# Mutating a minibinder against a Fionnbharthvirus tail assembly chaperone

The target is a tail assembly chaperone from Fionnbharthvirus.

Target sequence: MTDTSAVNALLSAKLRPQSTAELAPFGVYAHGGGRGKPVVVTAVYSTPARAFARLADAALLLSAAGYVVEDTRGPSVLVSWPQDAADELAEKRLESFYRWQAFQMRADEARAEYERLDALQEGRA

Starting binder: SELDEMSKEELLEWIKPSVEFIREALYDAIYYAYNGEDYEEGDESNEKFSKIMRKDLKKFFKIVRKALEKKGINDFPLDEIYEELMDIV

Modelled complex:
């Protein structure tokens, strides 16, 4: 189970202390998680360079500890145990399958209407 | 401090992108904490993150306010920006 407290403990123990410069009172924050949901690790800093550098360090530590770390487009990463990540993927695959199935049903309905109209036109000729 | 060594113009050019990036990071954090549509996080997890982040925002804005005061800058809307960020978290 992915646990926000465990992620926090690992980062606190192994991530190098953040800068003591007066411009960086922030850091990386672990939040979210629970019930098989990923833990969110967000880097907040005054500059993108510091945020992304710090986030990369955290991601490497978490990966080395066995977590699956999923990138985002922003200054966050999603952190899961491998089993929880696999379970979420399976769930999303199933949801995608049902969406695809619904489109197939709509396509079948459209084809049936086309064939009905084509038959009517053919009978007229 | 690094802010004290900046010119007035350098400090003003630094503040705006800094605040914009912080705002982006806070919105990003809130977005992923709700995992898109699966909102079940009412009180507990949001409150813990909000408390820590508000504490760190206060520290950051105290540092920035002192730097602005030292340079005699009194027409920058720092308090409005602070309130905006506090409302996000």
């Amino acid at each position: 189970m992915t646990d926000t407290s465990a992620v926090n403990a690992l980062l606190s123990a192994k991530l190098r202390p953040q800068s003591t410069a007066e411009l960086a009172p922030f850091g990386v924050y672990a939040h979210g998680g629970g019930r098989g949901k990923p833990v969110v690790v967000t880097a907040v800093y005054s500059t993108p360079a510091r945020a992304f550098a710090r986030l990369a360090d955290a991601a490497l530590l978490l990966s080395a500890a066995g977590y699956v770390v999923e990138d985002t487009r922003g200054p966050s990463v999603l952190v899961s145990w491998p089993q929880d990540a696999a379970d979420e993927l399976a769930e999303k695959r199933l949801e995608s399958f049902y969406r695809w199935q619904a489109f197939q049903m709509r396509a079948d309905e459209a084809r049936a209407e086309y064939e009905r109209l084509d038959a009517l036109q053919e009978g007229r000729a | 401090s690094e802010l004290d060594e900046m010119s007035k113009e350098e400090l003003l050019e630094w503040i705006k992108p800094s605040v914009e990036f912080i705002r982006e990071a806070l919105y990003d954090a809130i977005y992923y904490a709700y995992n898109g549509e699966d909102y079940e996080e009412g009180d507990e997890s949001n409150e813990k993150f909000s408390k820590i982040m508000r504490k760190d925002l206060k520290k950051f804005f105290k540092i920035v306010r002192k730097a602005l005061e030292k340079k005699g800058i009194n027409d920058f809307p720092l308090d409005e920006i602070y309130e905006e960020l506090m409302d996000i978290v």

Every structure, and every gain, loss or tie in binding, is a computational estimate rather than a measurement.

## Candidate 1

The complex with the binder bearing F49→H/M53→F/D56→S/F60→Y is predicted to be far looser than with the baseline, our starting design. These four residues on the binder's second helix normally cover target P25, F26, Y29 and H31. The variant has no reliable pose, so no single mutation can be blamed.

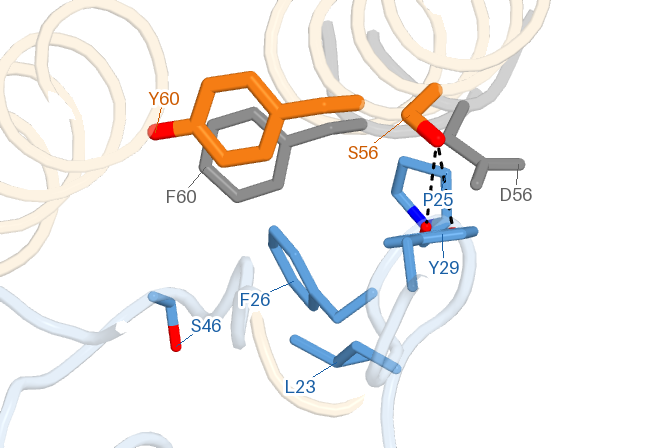
F60→Y and D56→S near target P25, F26 and Y29, with old side chains gray, new ones orange and target residues blue. The close-ups each come from a single predicted structure, whose polar contacts are dashed; the text counts only contacts that most of the models share.

## Candidate 2

The predicted affinity conferred by S18→P/A25→N/M53→L/F60→L falls far below the baseline's. No convincing pose emerges. Proline could distort the first helix, and it cannot make S18's hydrogen bond to the backbone of target S46.

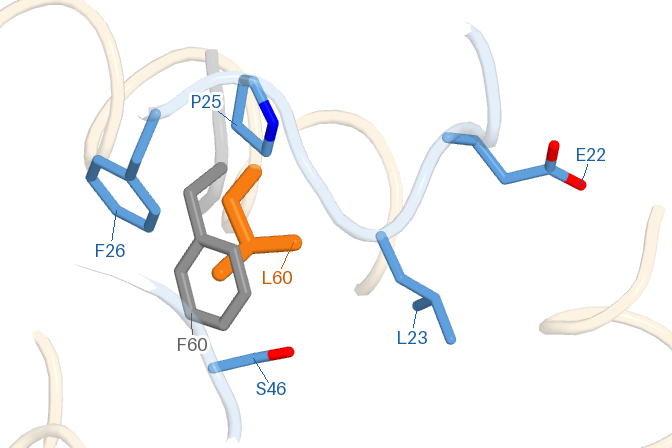
F60→L, overlaid on the baseline pose, near target P25, F26 and S46.

## Candidate 3

According to the structural model, L3→R/L26→S sharply decreases binding. Binder L3 rests against target L23, while binder L26 only grazes target V44. The placement becomes uncertain, perhaps because losing these leucines also disturbs the binder's own hydrophobic packing.

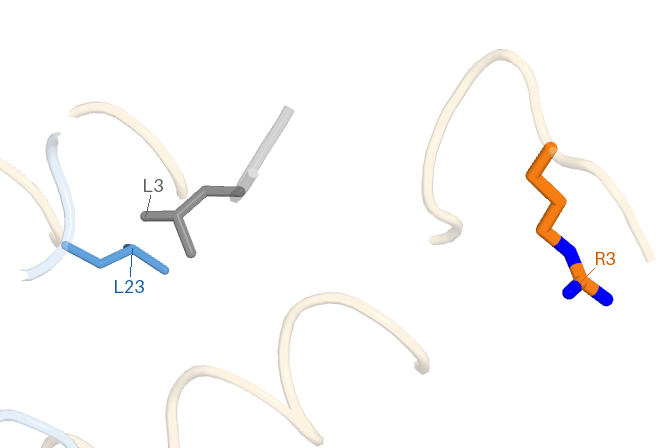
L3→R, overlaid on the baseline pose, beside target L23.

## Candidate 4

In our computational screen, S1→R/E2→K/F21→M/K59→Y is predicted to weaken binding greatly. Binder F21 reaches target P48, A51, F52 and P75; methionine keeps only P48 of these and lies along target Y45 to T47. The binder's N-terminus also loses its hydrogen bond to target E22 and salt bridge to target R50, so either region could be responsible.

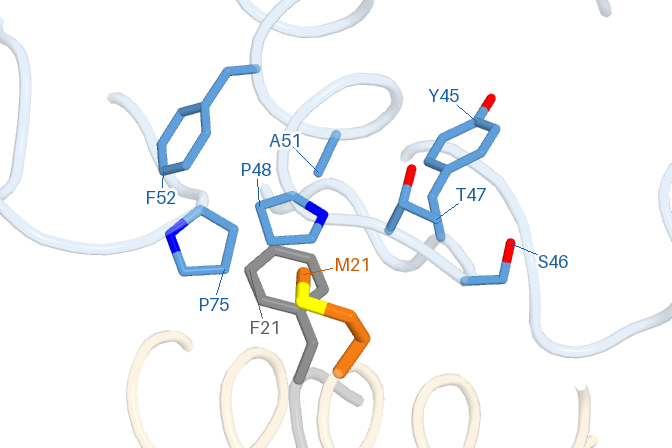
F21→M among target P48, A51, F52 and P75.

## Candidate 5

The F21→Y/A25→M variant is expected to bind much less tightly than the baseline. Tyrosine brings a hydroxyl into a largely nonpolar site, and methionine adds bulk close to target T42 to V44. Either might fit badly, but there is no dependable pose to check.

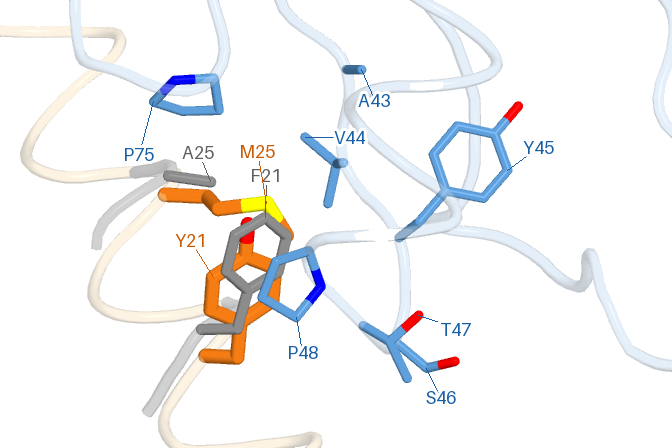
F21→Y and A25→M near target V44, P48 and P75.

## Candidate 6

Scoring S1→K/W14→L/F21→L/D38→E suggests much poorer predicted binding. Leucine at 21, like methionine, misses target A51, F52 and P75. Binder positions 3 and 14 also let go of target L23, and position 1 leaves target E22. Shrinking the two aromatics plausibly gives up too much packing.

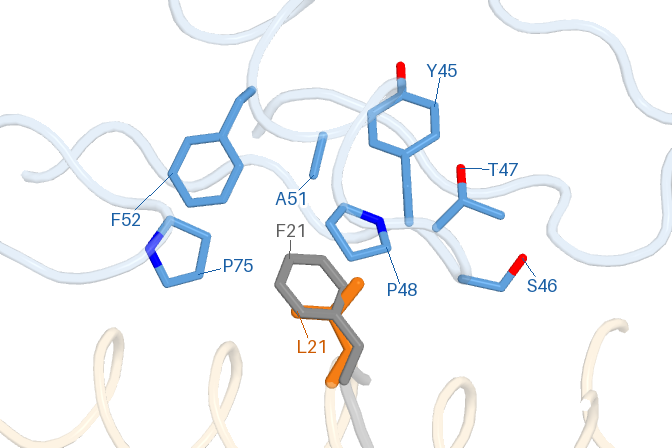
F21→L near target P48, A51, F52 and P75.

## Candidate 7

The complex formed with N35→G/F49→Y is predicted to be much looser than the baseline's, and its pose is unresolved. Binder N35 has no lasting target contact, whereas F49 lies against target Y29 and H31. The added hydroxyl may be unwelcome there, or glycine may loosen the binder's loop.

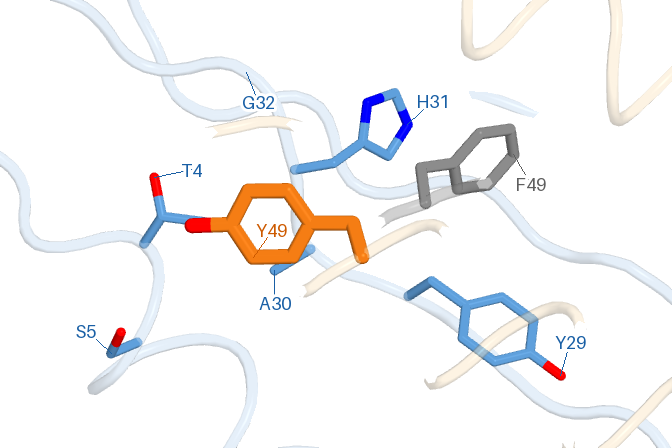
F49→Y beside target Y29 and H31.

## Candidate 8

The predicted affinity conferred by Y32→L/Y39→D/M53→I/D56→N roughly equals the baseline's. Binder L32 loses target L78, and I53 loses target F26 and V44. Meanwhile, binder D39 gains a hydrogen bond to the backbone of target R35, and N56 trades target F26 for A24 and P25. Gains and losses may cancel, and the baseline stays.

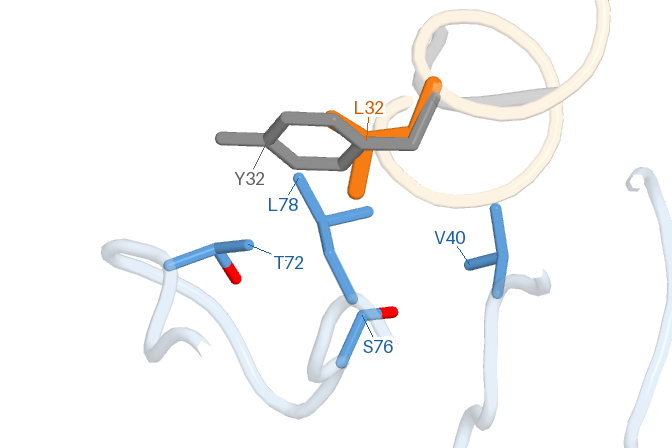
Y32→L near target V40, T72 and L78.

## Candidate 9

According to the structural model, A25→N/G36→Y/S50→N greatly decreases binding. In the baseline, binder A25 only brushes the target, and G36 and S50 make no persistent contact. With no trustworthy new pose, the contacts don't explain the drop.

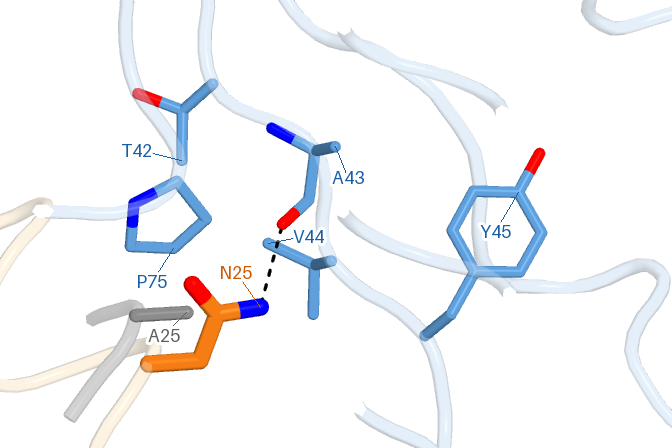
A25→N near target A43, V44, Y45 and P75.

## Candidate 10

In our screen, E2→Q/L3→N/F60→I is predicted to weaken binding severely, leaving the pose uncertain. It removes the charge that pairs with target R50, the leucine against target L23, and the ring over target P25 and F26. Any of these could matter.

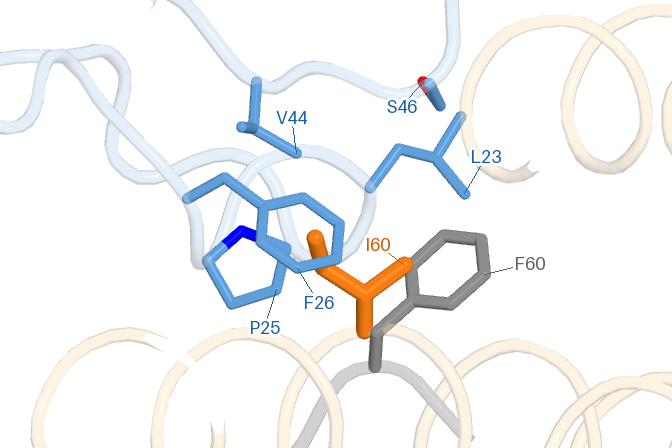
F60→I, overlaid on the baseline pose, near target P25, F26 and S46.

## Candidate 11

The D28→H/Y39→D variant is expected to bind more tightly than the baseline. Binder D28 touches target P75 and hydrogen-bonds to S76; histidine instead bonds to target T72 and fits along G74, P75 and S76. A polar ring seems suited to this mix of hydroxyls and flat loop surface. Binder D39 again bonds to the backbone of target R35, so the credit may be shared. This becomes the baseline.

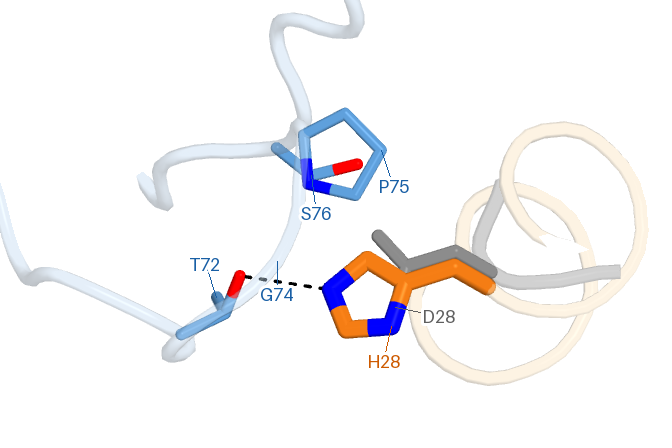
D28→H beside target T72, G74, P75 and S76.

## Candidate 12

Scoring N35→K/G36→Y/D56→N suggests better predicted binding. Binder Y36 lays a ring against target K37 and P38, where glycine offered no side chain, and binder D43 gains a salt bridge to that lysine. Binder N56 keeps the hydrogen bond to target Y29, while K35 makes no lasting contact. The added loop contacts may outweigh losses elsewhere, including binder S18's hydrogen bond. All three mutations enter the baseline.

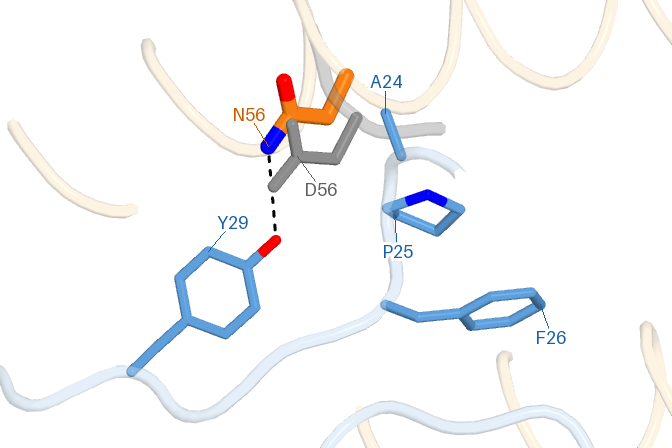
D56→N near target A24, P25, F26 and Y29.

## Candidate 13

The complex formed with I22→M/Y32→S/N46→Q/N56→Y is predicted to be far looser than the baseline's. Binder M22 leaves target F26 and V44, and S32 is too short for target T72 and L78. Binder Q46 and Y56 lose hydrogen bonds to target G32 and Y29, respectively. The damage is probably spread across these sites.

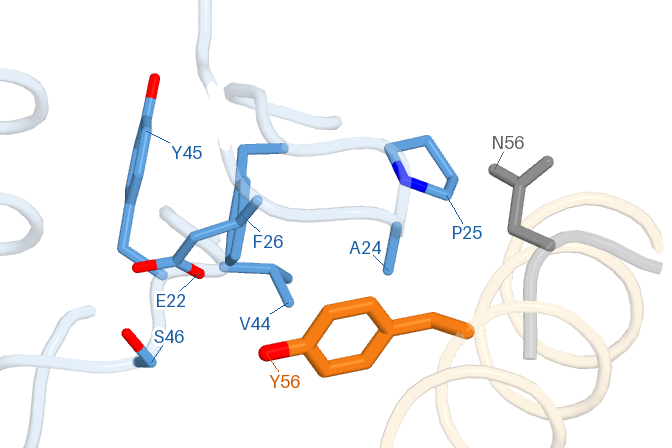
N56→Y near target A24, P25 and F26.

## Candidate 14

The predicted affinity conferred by I22→L/M53→Q about matches the baseline's. Binder L22 keeps target F26 and swaps V44 for Y45 and S46. Binder Q53 keeps target Y29 and picks up V44. The same patch stays covered, which may explain the tie; the baseline is unchanged.

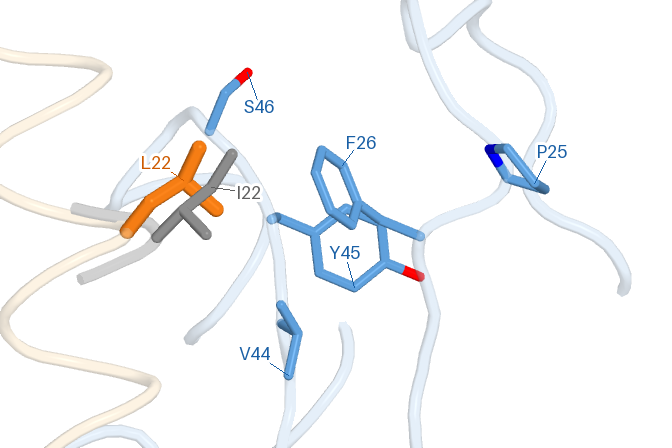
I22→L near target F26, V44, Y45 and S46.

## Candidate 15

According to the structural model, A25→N/F60→Y strongly decreases binding. Binder N25 keeps target P75 but loses V44 and makes no hydrogen bond, while Y60 loses target L23. Polar groups without partners could be costly at either position.

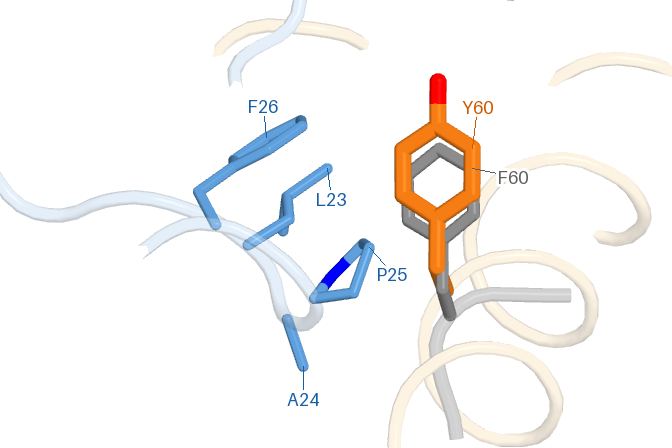
F60→Y near target L23, A24, P25 and F26.

## Candidate 16

In our screen, I22→G/H28→S/A33→L/G42→M is predicted to weaken binding drastically, with no reliable pose. It strips away the side chain against target F26 and V44 and the ring beside target T72. It also adds bulk close to target H31 to G33, so both gaps and crowding are plausible.

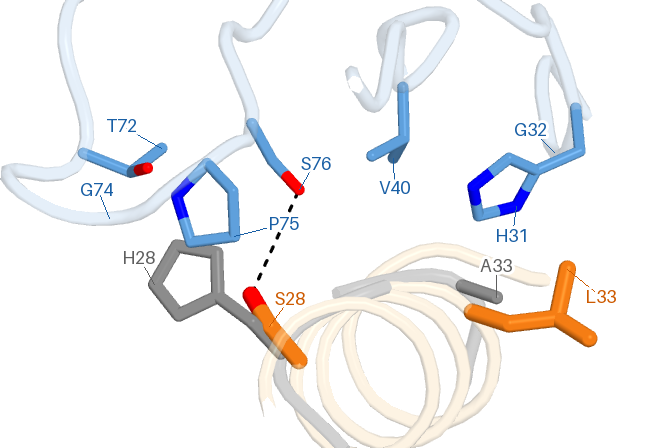
H28→S and A33→L near target H31, V40, T72 and P75.

## Candidate 17

The E2→D/Y32→W/D38→N variant is expected to bind about as well as the baseline, which stays. Tryptophan covers target V40, T72 and L78 just as tyrosine does, and position 2 has little contact to lose. Binder N38 gains hydrogen bonds to target G33 and R35, but binder D39 loses its bond to R35, perhaps an even trade.

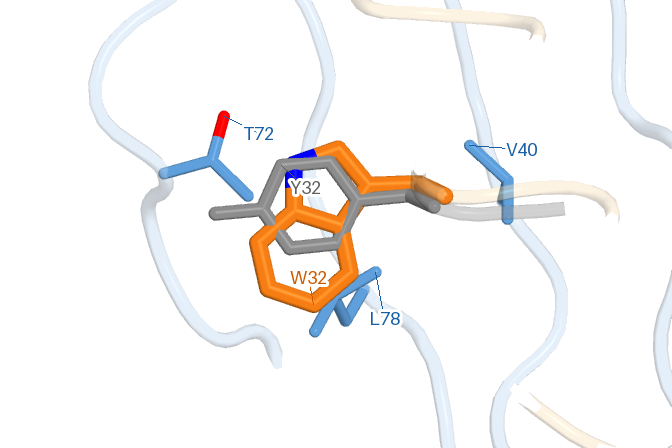
Y32→W against target V40, T72 and L78.

## Candidate 18

Scoring P17→V/Y36→M/E41→D suggests poorer predicted binding. Position 17 just skims target S46 either way. Methionine at 36 abandons target K37 and P38, the salt bridge from binder D43 disappears, and binder D41 no longer reaches target M1. This supports a role for the Y36 ring without isolating it.

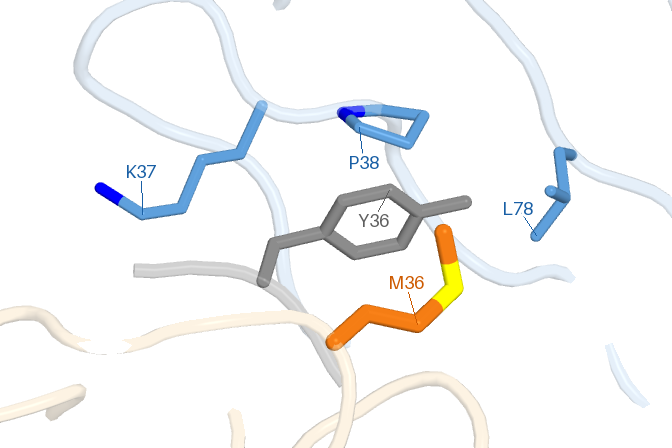
Y36→M near target K37, P38 and L78.

## Candidate 19

The complex formed with S18→R/I22→L/A25→N/M53→Q is predicted to be tighter than the baseline's, and all four mutations are kept. Binder L22 and Q53 tie on their own in candidate 14, which points to the other two or to the combination. Binder R18 extends from target S46 to T47, and N25 hydrogen-bonds to the backbone of target A43 and Y45.

An amide is a natural partner for exposed strand backbone. Yet A25→N also appears in candidates 2, 9 and 15, all far weaker in prediction, so any benefit seems to depend on the accompanying residues.

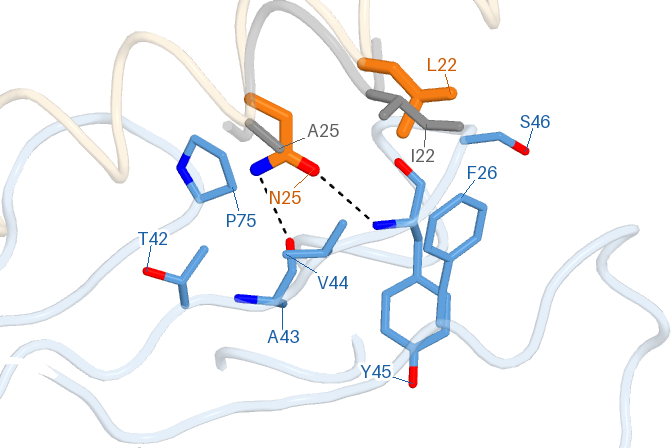
A25→N and I22→L near target F26, A43, V44 and Y45.

## What the predictions favor

Candidate 19 is the best design overall, with a confidently modelled interface and far better predicted binding than the start. It carries S18→R/I22→L/A25→N/D28→H/N35→K/G36→Y/Y39→D/M53→Q/D56→N.

Final binder: SELDEMSKEELLEWIKPRVEFLRENLYHAIYYAYKYEDDEEGDESNEKFSKIQRKNLKKFFKIVRKALEKKGINDFPLDEIYEELMDIV

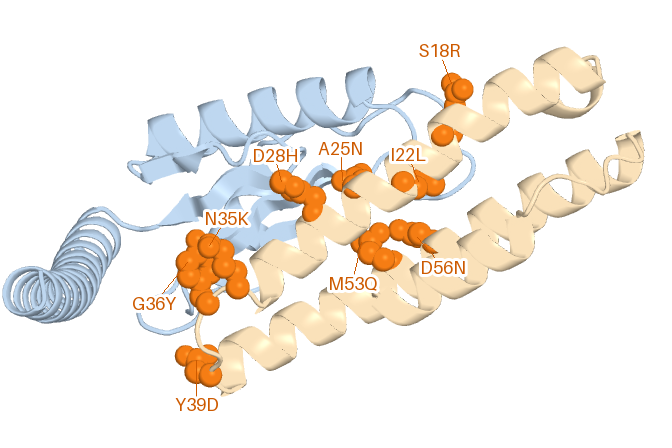
The final complex, with the target pale blue, the binder pale orange and side chains that differ from the start as orange spheres.

The predictions favor phenylalanine at three binder positions: 21 against target P48, A51, F52 and P75; 49 against target Y29 and H31; and 60 against target L23 and F26. Every candidate replacing one, even with tyrosine, fares far worse, though always alongside other mutations. Position 22 suits isoleucine or leucine against target F26. Position 32 accepts tyrosine, tryptophan or leucine over target V40 and T72, and a tyrosine at 36 adds coverage of target K37 and P38.

Around that packing, the models favor polar side chains with definite partners: binder H28 with target T72, D39 with the backbone of target R35, N56 with target Y29 and, in the right setting, N25 with the backbone of target A43 and Y45. Position 53 tolerates glutamine as well as methionine.

They argue against shrinking binder positions 22 and 32 to glycine or serine, trading the ring at 36 for methionine, and placing polar groups where they find no hydrogen bond. Because mutations come in groups, each single-position preference remains an inference.